# Mutating a minibinder against an Alteromonadales thioester dehydrase

The site on this thioester dehydrase poses a mixed chemical problem: a strand edge offers backbone hydrogen bonds, while neighboring nonpolar and aromatic groups lie among polar and charged ones. The binder is a 92-residue miniprotein. All structures and outcomes here are computed predictions, with no binding measurements behind them.

Target: MTENNNTVPEILSVRTENDKVTLELYVSEQLSYFSGHFPGAPILPGVVQLDWAVKYACEYLHMPTNVVHQVEVLKYQMVIKPDSKIELVLEQKSASKFTFALLSQSGTHASGRVIVKD

Starting binder: MEDIFFLSKLLKRREKVNVVFELDKNDDEEENLYLIFQAVYFLLALFQDNKELFKKAIEKIKKQMKEKGFSDELIEKMEKEVDKEIEYMENQ

Predicted structure:
Amino acid sequence: MTENNNTVPEILSVRTENDKVTLELYVSEQLSYFSGHFPGAPILPGVVQLDWAVKYACEYLHMPTNVVHQVEVLKYQMVIKPDSKIELVLEQKSASKFTFALLSQSGTHASGRVIVKD
Amino acid sequence: MEDIFFLSKLLKRREKVNVVFELDKNDDEEENLYLIFQAVYFLLALFQDNKELFKKAIEKIKKQMKEKGFSDELIEKMEKEVDKEIEYMENQ
Repeated sequence: MTENNNTVPEILSVRTENDKVTLELYVSEQLSYFSGHFPGAPILPGVVQLDWAVKYACEYLHMPTNVVHQVEVLKYQMVIKPDSKIELVLEQKSASKFTFALLSQSGTHASGRVIVKD
Repeated sequence: MEDIFFLSKLLKRREKVNVVFELDKNDDEEENLYLIFQAVYFLLALFQDNKELFKKAIEKIKKQMKEKGFSDELIEKMEKEVDKEIEYMENQ
């Protein structure tokens, strides 16, 4: 039995350019987060979006830990719906700091600046 | 179902999170409603162990919605969802 029962997006592509990594993600309707959020209107929770940003920053950038110390200027502007194709842009800003943005053809869904513990 | 609690496992001090939910009253009313529900759910994840702090955060959102001219109907829908979550917290 897999313990990752549909909790992460499908990564369609990864592009790296110096301190910036762009992941193209597919947000499947089968993700467990869409159950019960909300009746008739499934949306991807904001905390999950932040969690994915931290997870992939640790996997694709040079972060010392996955333990978040501070989150600055976290903005949610548009919801992410099931079966969406979303770009996650990650950029290293310093040894313990990165920024992220979640984007689609419709514009910016979320963005933020994260500081991890060292 | 531990996946939705990832933020609370990573953060010990919720005051170190500065978050903004950007609504445009000229956008689709349904889109605004869902973004508001996302905000309620985010705050619940941050403050689920402190009903009074959750309530205070919700009052700040409600005040901002009124200042930006969002309809009373939209605010009432948010309040009903918040009341459900508070009742759940009290019945644990």

Mutations are always in the binder. Each variant is built on the current lead, initially the starting binder, and is carried forward only if it improves on it.

## F to Y at position 6, L to K at 11, F to H at 42

F6 rests on target D51, L11 on target V68, and F42 on target G46, V47, L74 and Y76. After these mutations, the binder is predicted to lose much of its affinity. No reliable pose emerges. Added polarity at nonpolar contacts may be responsible, but the mutations cannot be separated.

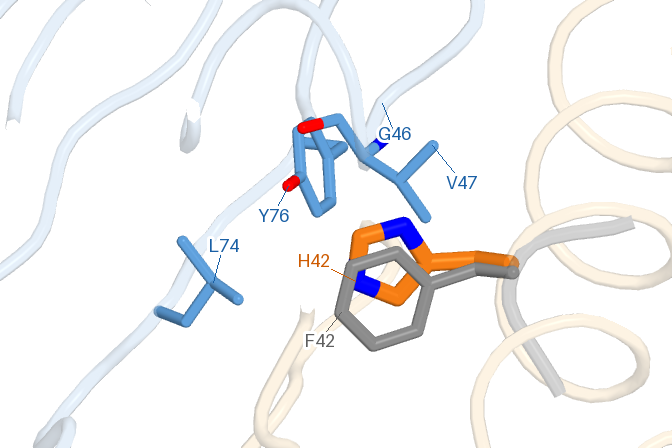
F to H at position 42 beside target G46, V47, L74 and Y76, with the old side chain gray, the new one orange and target residues blue. Throughout, dashed lines are the polar contacts of just the one model drawn; the description keeps to bonds found in a majority of the models.

## F to R at position 6, N to W at 18

F6 contacts target D51, while strand residue N18 forms backbone hydrogen bonds with target V71, V73 and L74. The pair is a large predicted loss for binding. Docking becomes uncertain, perhaps because bulky tryptophan disturbs strand pairing, although arginine could also contribute.

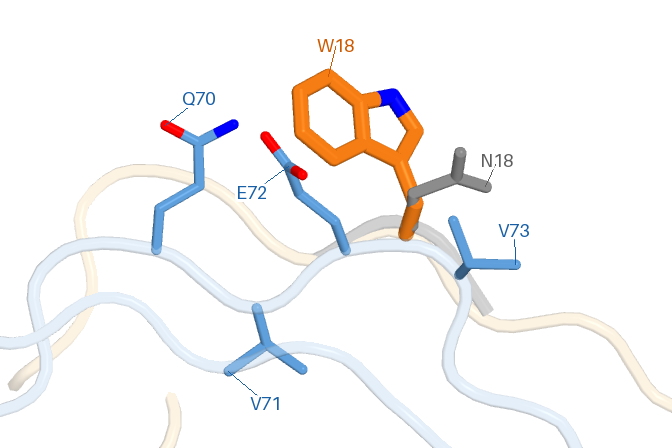
N to W at position 18 beside target Q70, V71, E72 and V73.

## F to M at position 6, K to M at 16, Y to S at 41

F6 touches target D51, and Y41 touches target H37 and F38. Loop residue K16 lies against target H69 and Q70 and pairs with the V71 backbone. These mutations make for an essentially unchanged binder in the model. M6 has no stable contact, M16 keeps only its backbone bond, and S41 merely grazes its partners, suggesting that the original side chains contribute little here.

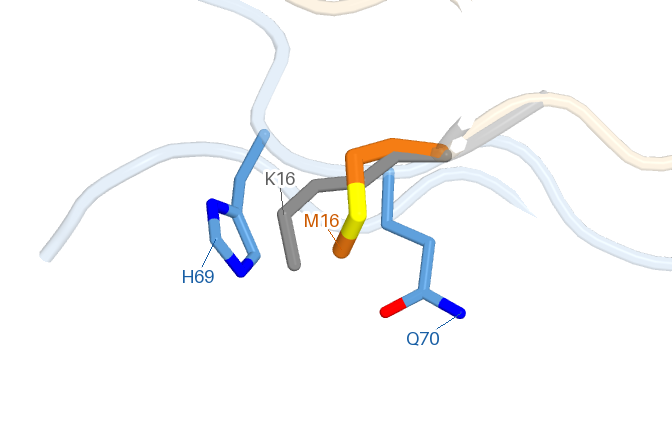
K to M at position 16 beside target H69 and Q70.

## V to T at position 20

Strand residue V20 pairs through its backbone with target L74 and Y76. With threonine, predicted affinity stays on par with the current lead. The bonds persist, probably because threonine is also beta-branched and suits a strand.

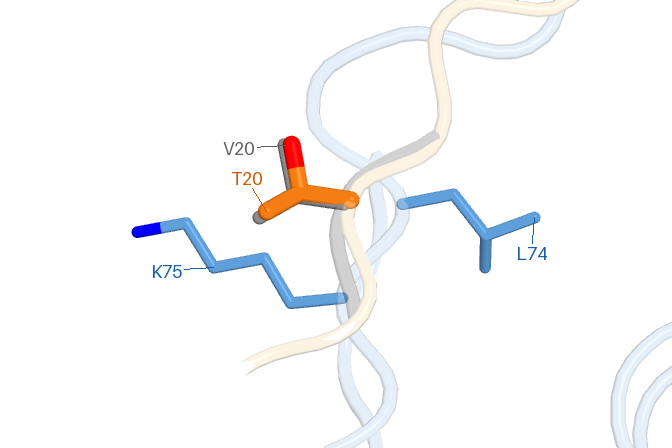
V to T at position 20 beside target L74 and K75.

## Q to E at position 38

Q38, in helix 2, packs against target G46 and Y76 and hydrogen-bonds to target Q49. The mutation is a predicted loss for binding. E38 instead touches target I43 and P45 and bonds to the G46 backbone, while binder L7 gains target V48. A charge may be costly in these largely nonpolar surroundings.

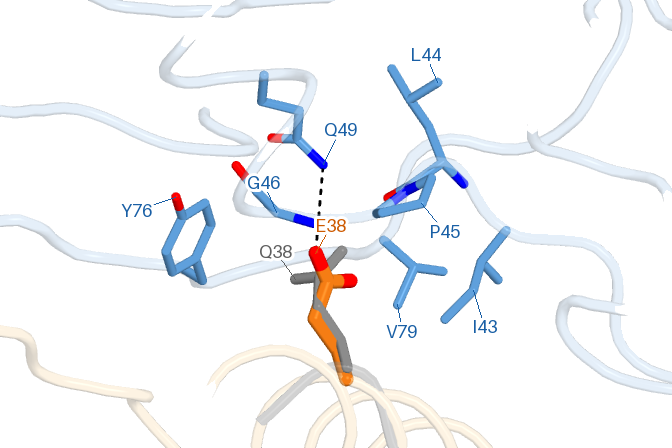
Q to E at position 38 beside target I43, P45, G46, Q49 and Y76.

## L to F at position 35, Q to K at 38, A to G at 45

Along helix 2, L35 contacts target Y76, Q77 and V79, Q38 contacts target G46, Q49 and Y76, and A45 grazes target V47. The combination makes for a much worse predicted binder, with no dependable pose. Crowding, buried charge and helix destabilization by glycine are all plausible causes.

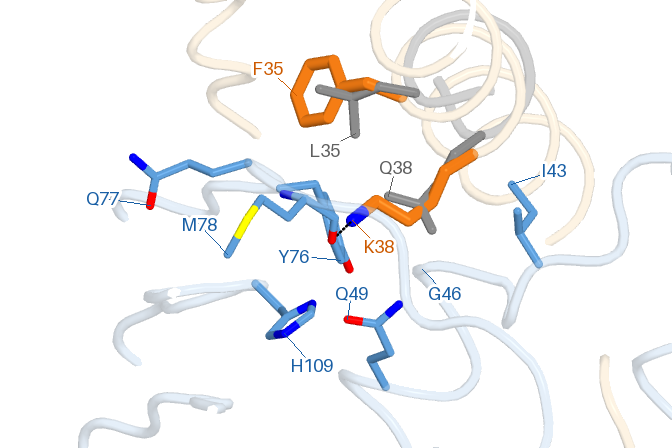
L to F at position 35 and Q to K at 38 beside target G46, Q49, Y76 and Q77.

## L to I at position 10, V to E at 17

L10, in helix 1, only brushes target N66, V67 and V68, while loop residue V17 rests on target V71. After these mutations, predicted affinity rises, and the variant becomes the current lead.

I10 packs against target V68 and bonds to its backbone, whereas E17 has no stable contact. The pose shifts: binder N18 gains target Q70 and the H69 backbone, V19 moves from target L74 to V71, and the K16 bond to target V71 and N18 bond to target L74 disappear. This realignment may explain the gain, which neither mutation can claim alone.

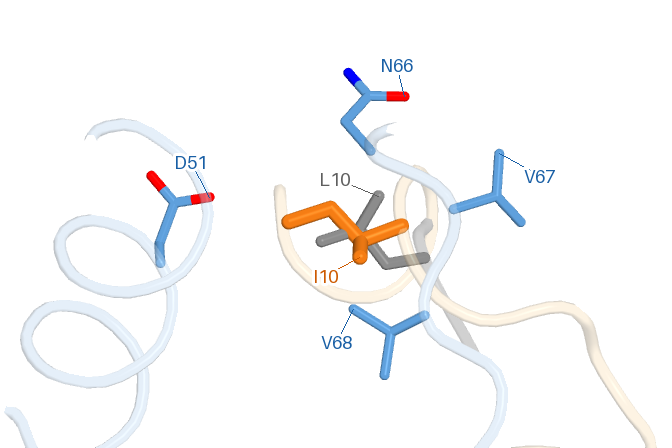
L to I at position 10 beside target D51, N66, V67 and V68.

## E to D at position 22

Strand residue E22 now touches target V73 and K75 and pairs with the L74 backbone. The mutation is predicted to be roughly binding-neutral. D22 keeps the backbone bond and loses V73, perhaps offset by its salt bridge to K75 and renewed contact between binder V19 and target L74.

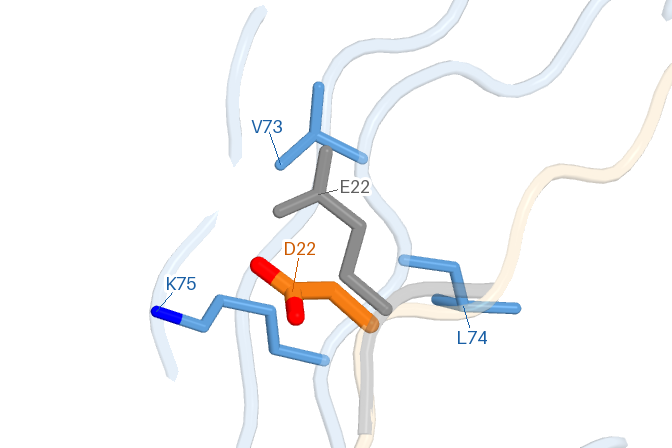
E to D at position 22 beside target V73, L74 and K75.

## F to Y at position 21

Strand residue F21 lies against target L74 and Y76. Tyrosine makes for a better predicted binder and is carried forward. Y21 keeps only Y76, and binder Q38 loses its bond to target Q49, so the contacts do not explain the gain.

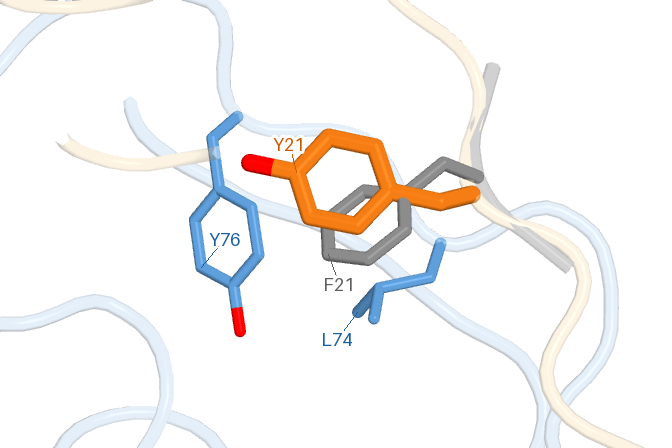
F to Y at position 21 beside target L74 and Y76.

## E to D at position 22, with Y21 present

In the current lead, E22 contacts target V73, L74 and K75, including a salt bridge to K75. With aspartate, predicted affinity falls. D22 retains the bridge and backbone bond but loses V73. Glutamate already supplies a bridge in this background, so shortening it may bring no compensation.

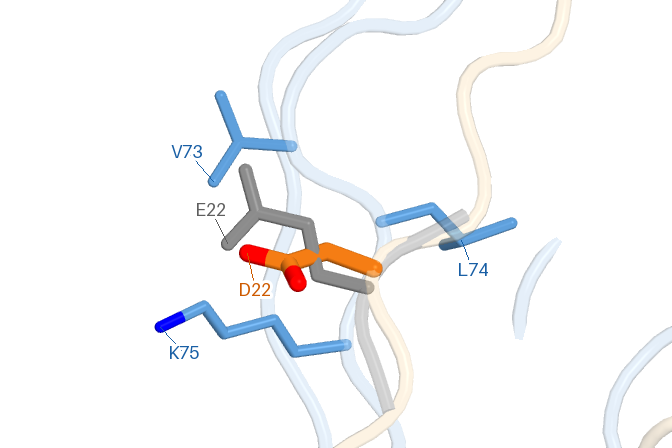
E to D at position 22 beside target V73, L74 and K75.

## E to D at position 22, L to N at 35

E22 bridges to target K75, and L35 packs against target Y76, Q77, M78 and V79. The pair is a large predicted loss for binding, leaving no credible pose. Aspartate alone costs less, which implicates polar asparagine at a hydrophobic contact.

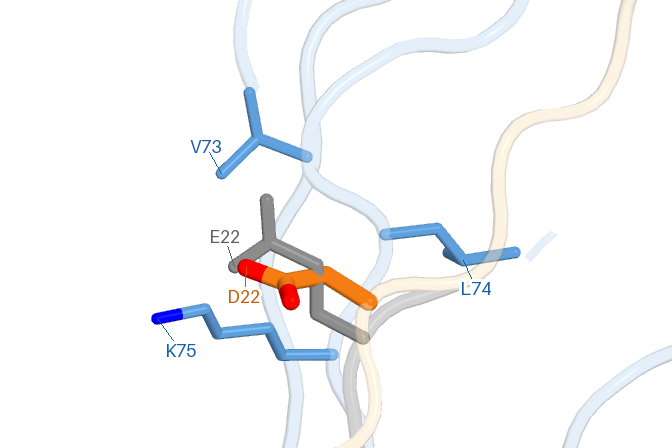
E to D at position 22 beside target V73, L74 and K75.

## Q to N at position 38

Q38 now rests on target G46. Asparagine makes for a far worse binder in the model. N38 trades that packing for a bond to the G46 backbone. Being one methylene shorter, it probably fills the space less well.

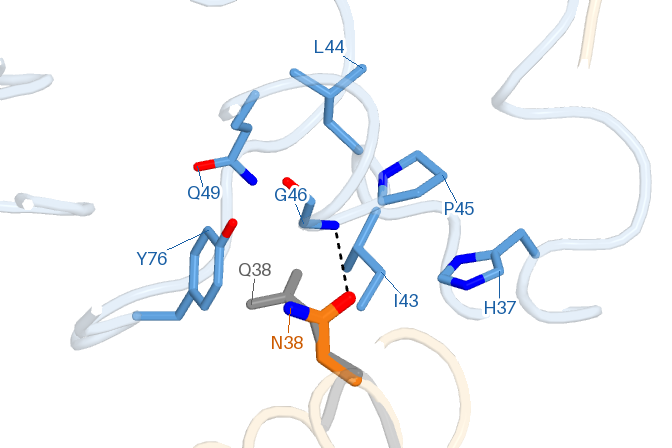
Q to N at position 38 beside target H37, G46, Q49 and Y76.

## R to Q at position 14, E to D at 22, L to N at 35

Loop residue R14 has no stable partner, E22 bridges to target K75, and L35 covers target Y76 through V79. After these mutations, predicted affinity drops sharply and the pose is unresolved. The latter two mutations do this without Q14, so glutamine need not be the cause.

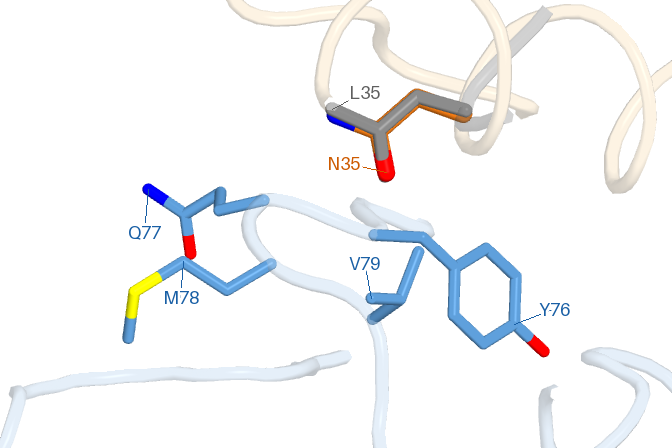
L to N at position 35 beside target Y76, Q77, M78 and V79, with the variant laid onto the earlier design's pose.

## I to S at position 10, E to D at 22, F to T at 37

I10 touches target V54 and bonds to the target V68 backbone, E22 bridges to target K75, and F37, in helix 2, meets target F38. The combination is a large predicted loss for binding.

S10 only skims target V67, V68 and K117, while D22 keeps the bridge and T37 still touches F38. Binder F5 and L7 gain contacts with target valines, but N18 loses its bond to target H69. Reduced hydrophobic surface at positions 10 and 37 may compound aspartate's cost.

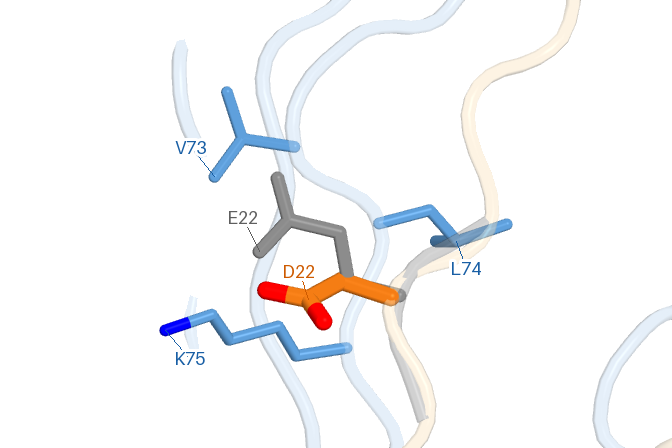
E to D at position 22 beside target V73, L74 and K75.

## N to S at position 18

N18 touches target Q70 and hydrogen-bonds to the backbones of target H69 and V71. Serine makes for a worse predicted binder. Only the Q70 contact survives, suggesting that asparagine helps hold the strand in place.

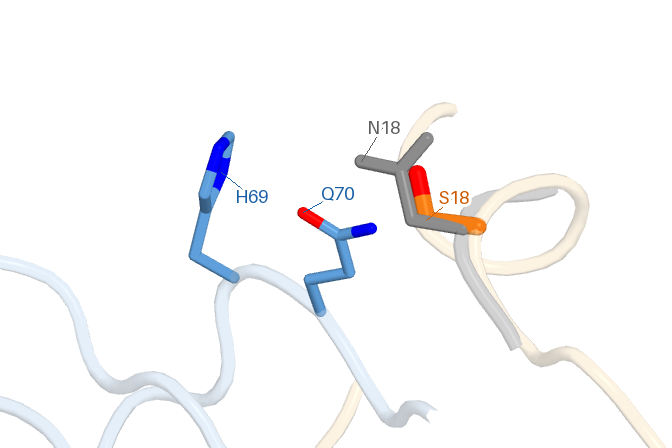
N to S at position 18 beside target H69 and Q70.

## R to Q at position 14, K to I at 16, F to L at 37

R14 and K16 lack stable partners, and F37 rests on target F38. After these mutations, predicted affinity increases, and the variant becomes the current lead.

Q14 and I16 each pack against target V68 and bond to its backbone, while L37 retains F38. Binder I10 and L11 release V68, and I10 also leaves target V54, but D3 gains target G36 and H37, and L7 gains target P45. Uncharged loop residues may suit the nonpolar V68 better, although no mutation is isolated.

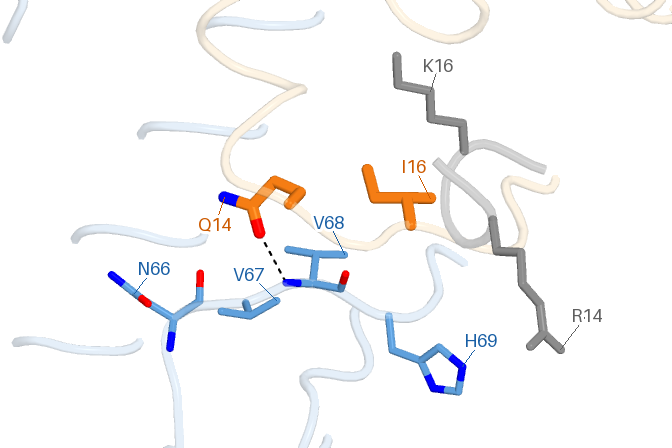
R to Q at position 14 and K to I at 16 beside target N66, V67, V68 and H69, with the old binder laid onto the new pose.

## I to V at position 36, Q to N at 38

I36, in helix 2, has no stable target contact, while Q38 packs against target G46 and Y76. The pair is a predicted loss for binding. V36 remains unengaged, N38 exchanges the packing for a bond to target H37, and binder E17 stops packing on target H69. Insufficient reach at position 38 is again a likely cause.

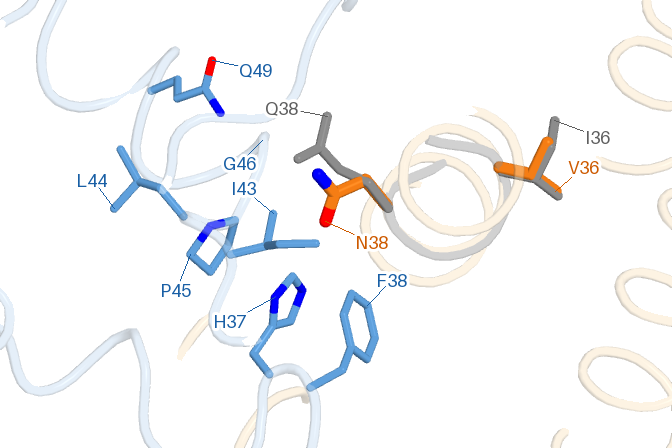
Q to N at position 38 and I to V at 36, with target H37, F38, G46 and Q49.

## What the predictions favor

The best design carries I10, Q14, I16, E17, Y21 and L37. It is predicted to bind far better than the start, with a confidently modelled interface.

Final binder: MEDIFFLSKILKRQEIENVVYELDKNDDEEENLYLILQAVYFLLALFQDNKELFKKAIEKIKKQMKEKGFSDELIEKMEKEVDKEIEYMENQ

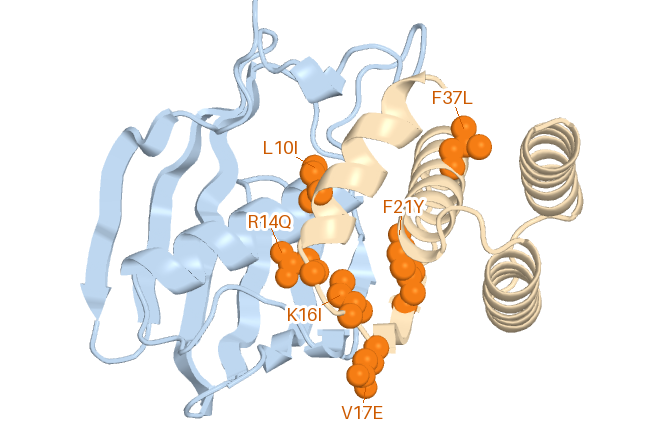
The final complex, with the target pale blue, the binder pale orange and side chains differing from the start as orange spheres.

The predictions favor a binder loop and strand, positions 14 to 22, that follow the target backbone from V68 to L74. Uncharged Q14 and I16 suit target V68. Position 18 prefers asparagine to serine, position 21 prefers tyrosine to phenylalanine against target Y76, and position 22 is best kept as glutamate beside target K75.

The helices supply nonpolar packing: L7, I10 and L11 on target V47, L35 on target Y76 through V79, L37 on target F38, and F42 on target G46, V47, L50, L74 and Y76. Position 38 favors long, neutral glutamine, and shortening or charging it should be avoided. Polar replacements at positions 10, 11, 35 and 42 also look risky, although that evidence comes from combined mutations.